Binder design against a Streptomyces aminoglycoside adenylyltransferase domain-containing protein

Target sequence: MSAATGAGGTDGAAGAAGPPVSVRRVLPDLLTAVAPPVGERLIGVWLYGSAVTGSFDRGVSDIDVLIGIEGELDLDTDELAAAHAQILRAHPGFRDRLDLTCAPAAALSGGLLHPLFVVSPGEPPHTVRVAPRWALTRALVRETGLTLAGRPAREALAPADAGEVRLALVDSVAELRRRAPGVRHRGGHAYVVLTACRALRALTAGELADKGEAAAWTAERWPRLRPLLAAALVWRRTQAVRDETPLPAELVPLLGELLDLAAAAAVAEETHSERKHHRGARDR

Starting minibinder: MTRRRRRRRRRRRRALWFLLQAFQNRVEDYLTGDGDYSEDDLEALLEFADALLREIRRVRRED

Co-folded model of the target and the binder:
Amino acid sequence: MSAATGAGGTDGAAGAAGPPVSVRRVLPDLLTAVAPPVGERLIGVWLYGSAVTGSFDRGVSDIDVLIGIEGELDLDTDELAAAHAQILRAHPGFRDRLDLTCAPAAALSGGLLHPLFVVSPGEPPHTVRVAPRWALTRALVRETGLTLAGRPAREALAPADAGEVRLALVDSVAELRRRAPGVRHRGGHAYVVLTACRALRALTAGELADKGEAAAWTAERWPRLRPLLAAALVWRRTQAVRDETPLPAELVPLLGELLDLAAAAAVAEETHSERKHHRGARDR
Amino acid sequence: MTRRRRRRRRRRRRALWFLLQAFQNRVEDYLTGDGDYSEDDLEALLEFADALLREIRRVRRED
């Protein structure tokens, strides 16, 4: 998941329907670079995130790409990492702004624990195992992804039902709380803050919104969080993934408050769903 | 020509196939638009067409 997922409303975007010029120039080089390691196992290559939703902020927003492959993730991951580096050598303006994930068929179908190859902004290439929270990415790509090669996203990726989305949001909040103490740069703090806002809105109001809309929604309901939310949006816009300046002391308790709100919403959702499920089954 | 050399050549040439699909998808987007087709869609076609030409030339040089 890209830490730099865009805020709403930007100048210079090519329009809501298509990727901006700067992104379009990367895409052929991206396909050229990933084609050899992916080879005949291609299920699809999908562009998603702000580049396709029209909220792309020129100079700041990430390019988010998902590659699906048949079988298991047993490609040479060094070759995939080299492909990522090759793309950035051709397009240095996207340093720390190219988010590339390669997923096996089982992950696209909703399977947990399968390995994913990931290069996220501010992190070295690595492998992670599919956790419940990844269903949010799978759903986003399925619903909004632009197919560059292979099968259309809506055909290749399994839908996520409301239960799976709720579990993903709960898992996302748990992960954010676990990661937050170890975050060392302002881009990472921005990721935690904005992702928490999105989860909080979704768990509280049932609306999965983009991160900018979720931040605005949160600011309206908890105005004391506004300094934290404003800072996070600035850090995201300024590509602060290498800025290791400590979180300002006055924002530390606000981050704690935001994470506590999201956690409370997640606990309430789990308790409500569990009680309702057991009562319904037993009362019949 | 060994089997390993043929496989390596096919892997390198897979870029033509990926780029062709991208071009085709952009053509389909253009043809199925509601009459609200944007200049951006035409520019996307041009970017992939240029990339196809460059890749064909690269393949020629490697042969």
């Amino acid at each position: 998941m890209s830490a730099a997922t865009g805020a709403g409303g930007t100048d210079g975007a090519a329009g809501a329907a298509g990727p901006p010029v700067s992104v379009r120039r990367v895409l052929p080089d991206l396909l050229t670079a990933v084609a050899p390691p992916v080879g005949e196992r291609l299920i699809g290559v999908w562009l998603y995130g702000s580049a396709v939703t029209g909220s792309f902020d020129r100079g700041v927003s990430d390019i988010d790409v998902l590659i699906g492959i048949e079988g298991e993730l047993d490609l040479d991951t060094d070759e995939l990492a080299a492909a990522h580096a090759q793309i950035l050598r051709a397009h240095p303006g996207f340093r720390d702004r190219l988010d590339l994930t390669c997923a096996p068929a089982a992950a696209l179908s909703g399977g947990l624990l399968h390995p994913l190859f990931v290069v996220s902004p501010g992190e070295p290439p690595h492998t992670v195992r599919v956790a419940p929270r990844w269903a949010l990415t799978r759903a986003l790509v399925r619903e909004t992804g632009l197919t560059l090669a292979g099968r259309p996203a809506r055909e290749a990726l399994a839908p996520a039902d409301a239960g799976e989305v709720r579990l993903a949001l709960v898992d996302s909040v748990a992960e954010l709380r676990r990661r937050a103490p170890g975050v060392r740069h302002r881009g990472g703090h921005a990721y935690v803050v904005l992702t928490a806002c999105r989860a909080l809105r979704a768990l509280t109001a049932g609306e999965l919104a983009d991160k900018g809309e979720a931040a605005a929604w949160t600011a309206e309901r908890w105005p004391r969080l506004r300094p934290l939310l404003a800072a996070a949006l600035v850090w995201r816009r300024t590509q602060a993934v290498r800025d290791e300046t400590p979180l300002p002391a006055e924002l530390v308790p606000l981050l704690g408050e935001l994470l506590d709100l999201a956690a409370a919403a997640a606990v309430a959702e789990e308790t409500h769903s569990e009680r309702k499920h057991h009562r319904g089954a037993r009362d019949r | 020509m060994t089997r390993r050399r043929r496989r390596r050549r096919r892997r390198r040439r897979r870029a033509l196939w990926f780029l062709l699909q991208a071009f085709q998808n952009r053509v389909e987007d253009y043809l199925t638009g509601d009459g609200d087709y944007s200049e951006d869609d035409l520019e996307a076609l041009l970017e992939f067409a240029d990339a196809l030409l460059r890749e064909i030339r690269r393949v020629r040089r490697e042969d």

All structures and binding effects described here are computed, not measured.

Problem: What does R14A do in the starting binder's first helix?

Solution: Predicted binding is improved. Arg14 lies against target Ala35, Gly39 and Glu40, hydrogen-bonding to the Gly39 backbone. Alanine keeps only Ala35, but binder Phe18 now also reaches target Val45, so a shorter side chain may let the helix settle better. This design becomes the incumbent.

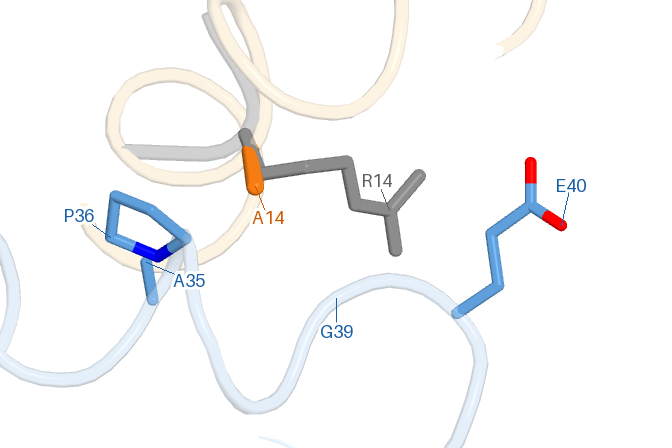
R14A beside target Ala35, Pro36, Gly39 and Glu40, with the old side chain gray, the new one orange and target residues blue. Here and below, any dashes link polar atoms that lie close in one sampled model; the text follows the consensus of the predictions, so the two can differ.

Problem: How does R11K+A14Y+F18I+E47Q compare with the incumbent?

Solution: Predicted affinity falls sharply, and no reliable pose emerges. In the incumbent, Phe18 fills a hydrophobic target patch around Leu31, Val38 and Leu42, while Arg11 and Glu47 form salt bridges with target Glu79 and Arg25. Isoleucine may underfill the patch and tyrosine crowd position 14, but the effects cannot be separated.

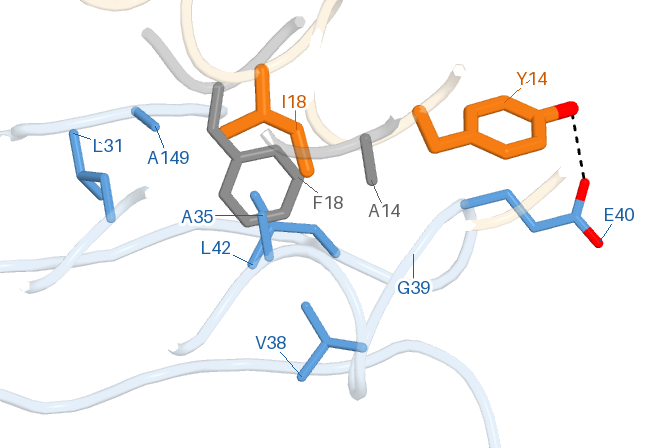
F18I and A14Y near target Leu31, Ala35, Val38 and Leu42.

Problem: What follows from R10K+R11E+A15L+F18D, all in the first helix?

Solution: The combination is computed to be strongly unfavorable, leaving the binder's placement uncertain. Arg10 and Arg11 normally pair with target Glu40 and Glu79, and Ala15 rests on target Thr32. Glutamate could repel Glu79, and aspartate would put a charge in Phe18's hydrophobic patch.

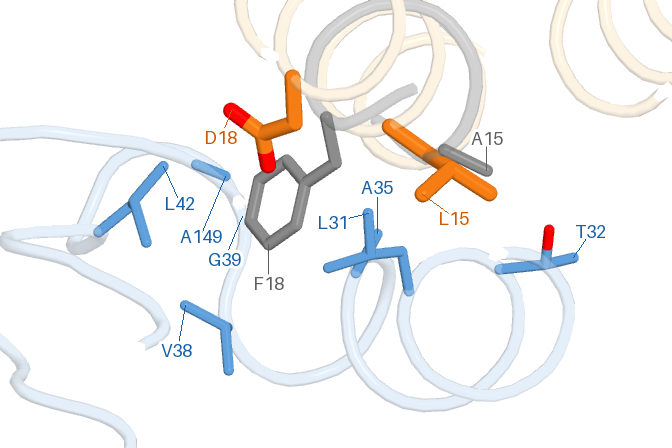
F18D and A15L overlaid on the earlier pose, near target Leu31, Thr32 and Ala35.

Problem: What is the effect of Q21M+Y37R?

Solution: Predicted affinity rises. Gln21, in the first helix, touches target Ala149 and hydrogen-bonds to the Gly150 backbone. Methionine gives up that bond but adds target Leu42, plausibly extending the hydrophobic contact beside binder Phe18. Loop position 37 makes no lasting contact before or after, though neither mutation is tested alone. Both carry forward.

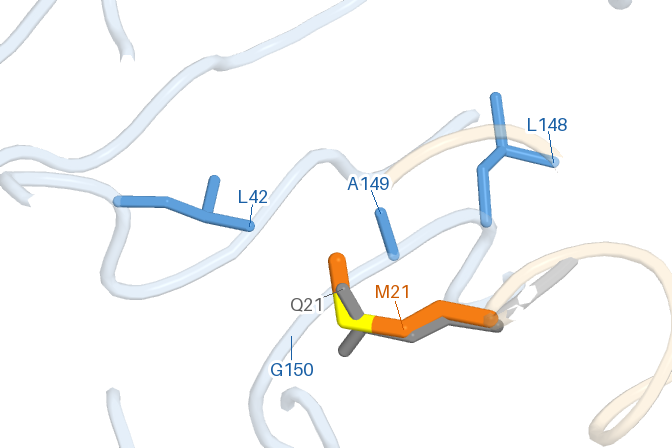
Q21M with target Leu42, Leu148, Ala149 and Gly150.

Problem: How does the incumbent respond to W17R+R26Q?

Solution: Predicted binding is greatly reduced. Glutamine loses Arg26's contact with target Leu146 and its hydrogen bond to the Thr147 backbone. Binder Met21 also leaves target Leu42, and binder Ala22 loses its backbone bond to target Leu148. Position 17 has no stable contact as either residue, so its part is unclear.

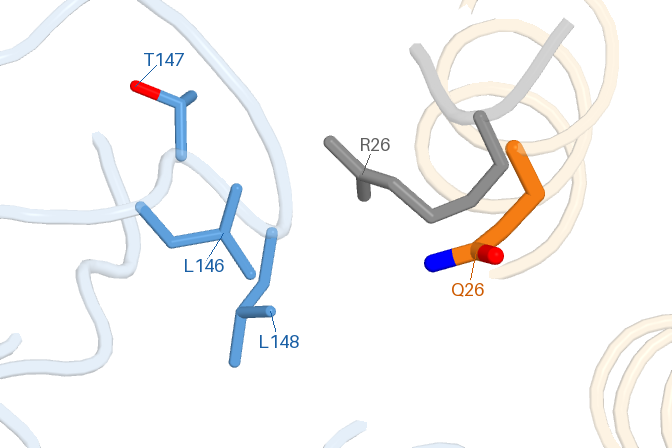
R26Q beside target Leu146, Thr147 and Leu148.

Problem: What does F48L+A51R do in the second helix?

Solution: Predicted affinity drops steeply. Phe48 covers target Leu27, Pro28 and Leu31, whereas leucine reaches only Pro28. Arg51 keeps alanine's contact with Pro28 and adds a salt bridge to target Asp29 and a hydrogen bond to Thr32. These apparently cannot offset the lost packing and the first helix's lost bonds to target Leu148.

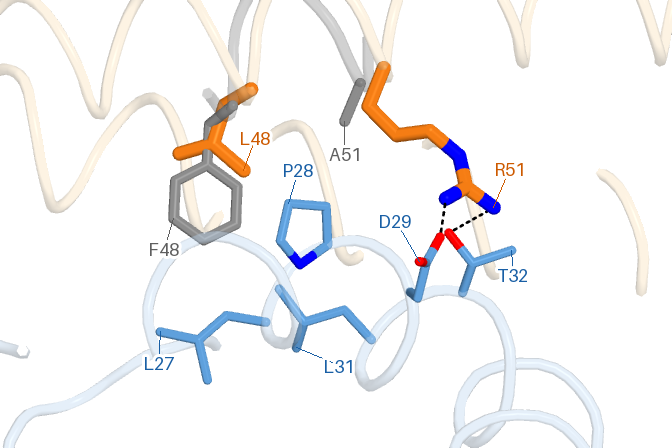
A51R and F48L with target Leu27, Pro28, Asp29, Leu31 and Thr32.

Problem: How does L19I+A22D+D40N+F48W fare?

Solution: It is computed to be highly unfavorable, with no dependable pose. In the incumbent, Leu19 and Phe48 share target Pro28, Ala22 sits against the target's Leu148 backbone, and Asp40 grazes target Arg24. Aspartate at 22 or a larger ring at 48 may fit poorly, but no single cause can be assigned.

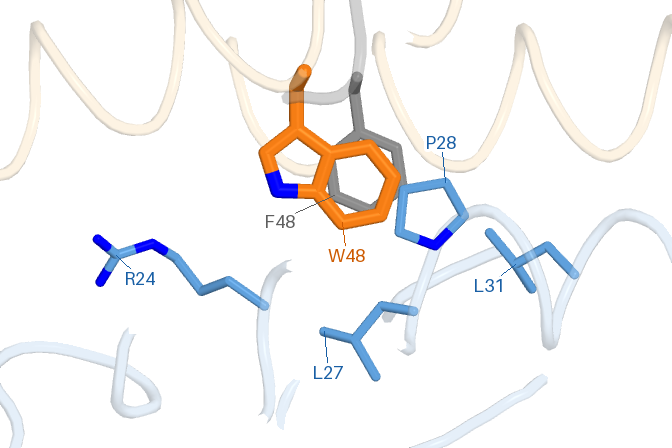
F48W overlaid on the earlier pose, near target Arg24, Leu27, Pro28 and Leu31.

Problem: What happens with R11D+A22V?

Solution: Predicted binding is much reduced, and the complex cannot be modelled with confidence. Arg11 lies on target Pro36 and pairs with Glu79, which aspartate would tend to repel. Branched valine may also crowd the close backbone approach between binder position 22 and target Leu148.

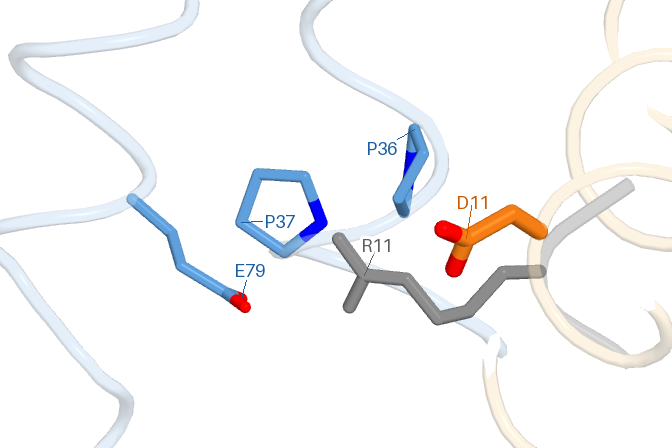
R11D near target Pro36, Pro37 and Glu79.

Problem: What comes of A22P+R26Q in the first helix?

Solution: Predicted affinity falls a long way, and the binder shifts. Pro22 contacts target Leu31 and Leu148 but loses alanine's backbone bond to Leu148. Gln26 leaves target Leu146 and Thr147 and only skims Arg24. Proline lacks an amide hydrogen and may distort the helix.

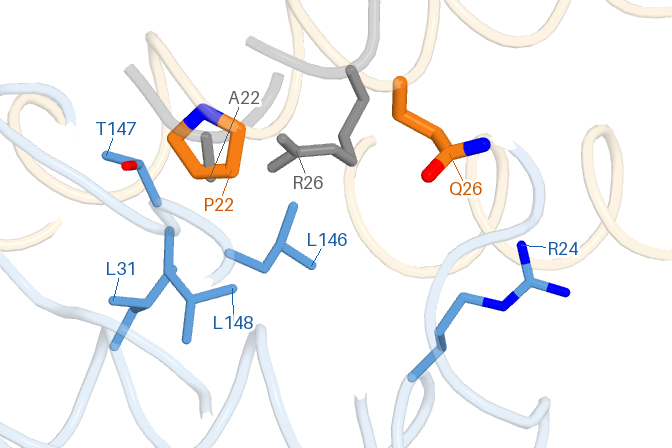
A22P and R26Q with target Arg24, Leu31, Leu146, Thr147 and Leu148.

Problem: How does A14F+A15L+N25Q+E47D affect the complex?

Solution: The set is computed to be very unfavorable and yields no trustworthy pose. Ala14 and Ala15 sit against target Ala35 and Thr32, where bulk may not fit. Changing side-chain length could also disrupt Asn25's bonds to the target backbone at Thr147 and Leu148, and Glu47's salt bridge with target Arg25.

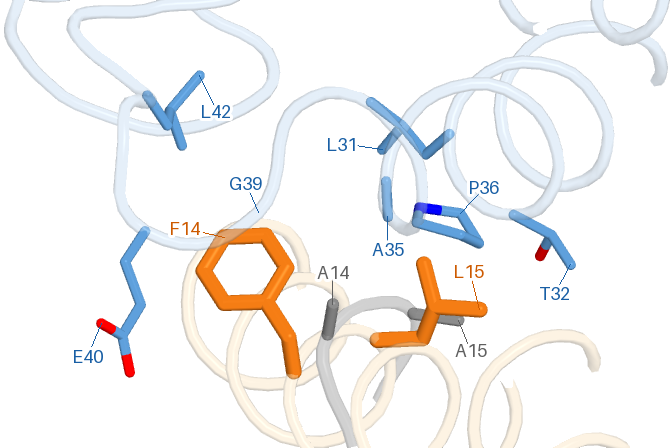
A14F and A15L overlaid on the earlier pose, near target Thr32, Ala35 and Gly39.

Problem: What does R26Q do alone?

Solution: Predicted binding is essentially unchanged, and the incumbent stays. The contacts with target Leu146 and Thr147 disappear, while binder Asp41 and Ala44 engage target Arg24. Arg26 thus looks dispensable, suggesting that the earlier losses with R26Q depended on the accompanying mutations.

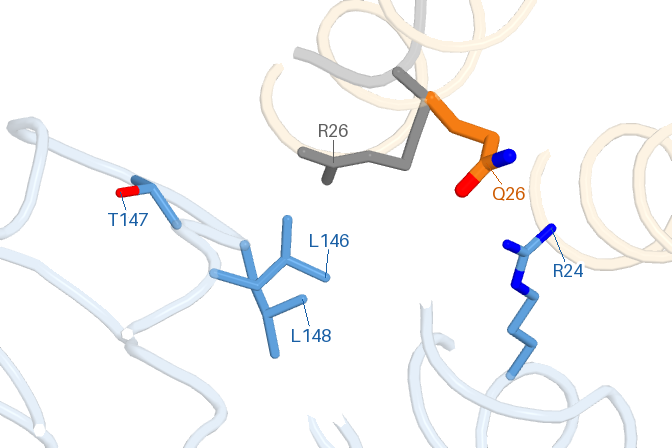
R26Q with target Arg24, Leu146, Thr147 and Leu148.

Problem: What is the result of F18T?

Solution: Predicted affinity falls markedly. Threonine keeps target Leu31 and Ala35 but loses Val38 and Leu42, and binder Met21 loses Leu42 too. A small polar side chain seems unable to fill this hydrophobic patch, and new second-helix contacts with target Arg24 do not compensate.

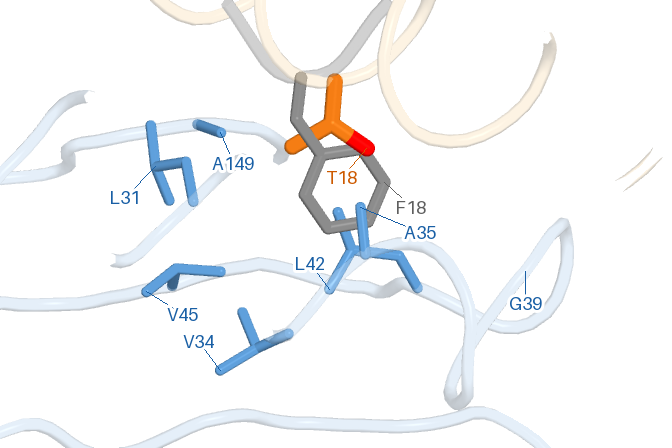
F18T among target Leu31, Val34, Ala35 and Leu42.

Problem: How does A15T+L19M compare?

Solution: Predicted binding is heavily reduced. Thr15 adds target Ala35 to its Thr32 contact, and Met19 adds target Leu31 to Pro28. Yet binder Ala14 loses Ala35 and binder Phe18 loses Leu31, so the new side chains may displace their neighbors.

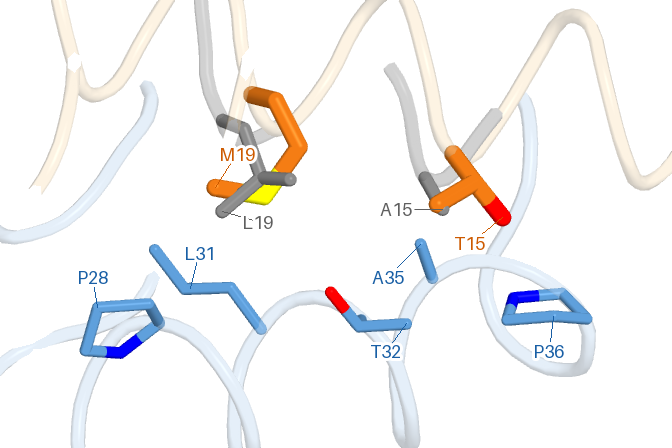
L19M and A15T with target Pro28, Leu31, Thr32 and Ala35.

Problem: What does L19H+E43D change?

Solution: Predicted affinity holds about level, so neither mutation is kept. His19 retains target Pro28, adds Leu31, and hydrogen-bonds to Thr32 and the Pro28 backbone. However, the shorter Asp43 loses its salt bridge with target Arg24, and binder Phe48 loses Leu31. Gains and losses may cancel.

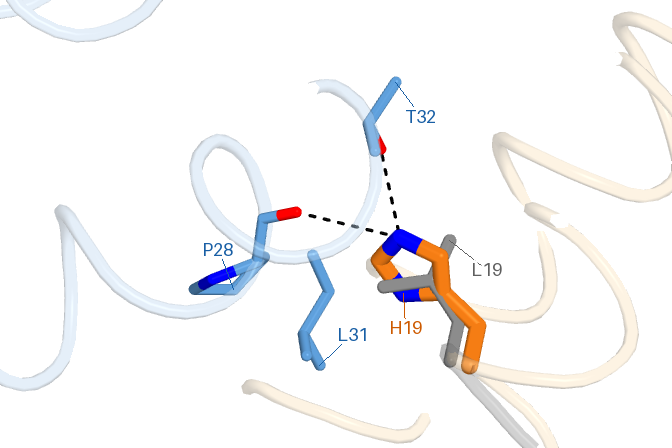
L19H with target Pro28, Leu31 and Thr32.

Problem: What is the effect of W17R+A22G+R26Q+E47F?

Solution: Predicted binding is improved, and this becomes the incumbent. Phe47 trades a salt bridge with target Arg25 for packing on Val21, Arg24 and Arg25, whose long arginine side chains can support a ring. Binder Asp41 and Arg54 gain salt bridges with target Arg24 and Asp29. Gly22 and Gln26 give up their bonds to the target backbone, and Arg17 has no persistent contact. W17R+R26Q was computed to be unfavorable earlier, so A22G, E47F or both apparently tip the balance.

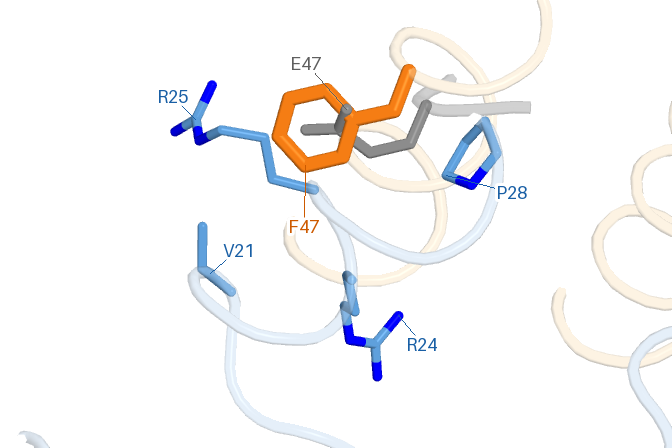
E47F with target Val21, Arg24, Arg25 and Pro28.

Problem: How does the incumbent take L19M+Q26N?

Solution: Predicted affinity falls substantially. Met19 keeps target Pro28 and reaches Thr32, which binder Ala15 loses, while Asn26 drops glutamine's slight contact with target Arg24. Methionine may again displace a neighbor, but these small changes hardly explain the size of the loss.

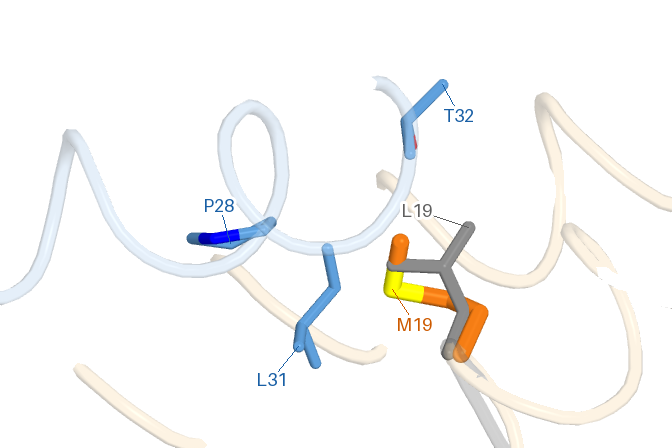
L19M with target Pro28, Leu31 and Thr32.

Problem: What does F48L do alone?

Solution: It is computed to be unfavorable. Leucine again keeps target Pro28 but loses Leu27 and Leu31, suggesting that this surface needs phenylalanine's reach.

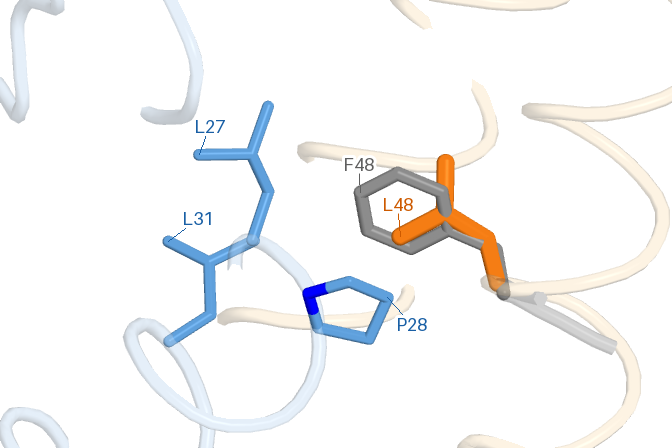
F48L with target Leu27, Pro28 and Leu31.

The best design overall carries R14A+W17R+Q21M+A22G+R26Q+Y37R+E47F. Its interface is modelled with confidence, and its predicted binding is far better than the starting binder's.

Final sequence: MTRRRRRRRRRRRAALRFLLMGFQNQVEDYLTGDGDRSEDDLEALLFFADALLREIRRVRRED

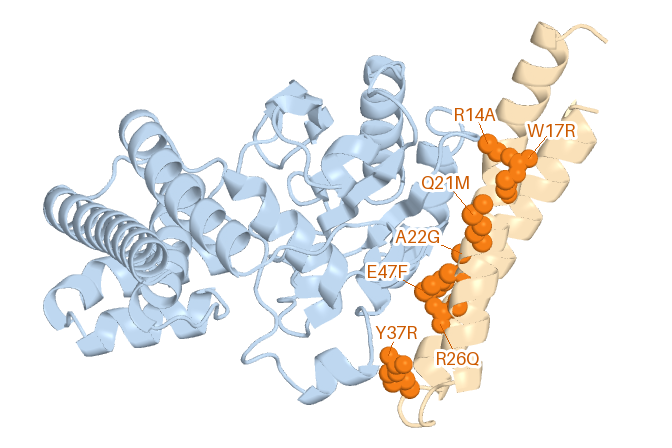
The final complex, with the target pale blue, the binder pale orange and side chains that differ from the start as orange spheres.

For this target, the predictions favor hydrophobic packing from both binder helices. The clearest preferences are Phe18, on target Leu31, Val34, Ala35, Val38 and Leu42, and Phe48, on target Leu27, Pro28 and Leu31. Met21 and Phe47 extend the packing, though each arrives with other mutations. Alanine is favored over arginine at 14, and the best designs keep Ala15, Leu19 and a small residue at 22. Around this core, binder Arg11, Asp41 and Arg54 complement target Glu79, Arg24 and Asp29, and binder Asn25 bonds to the target's Thr147 backbone.

The predictions argue against shrinking Phe18 or Phe48. With less certainty, since these changes come only in combinations, they also disfavor bulk at 14 or 15, anything larger than alanine at 22, methionine at 19 and acidic residues at 11.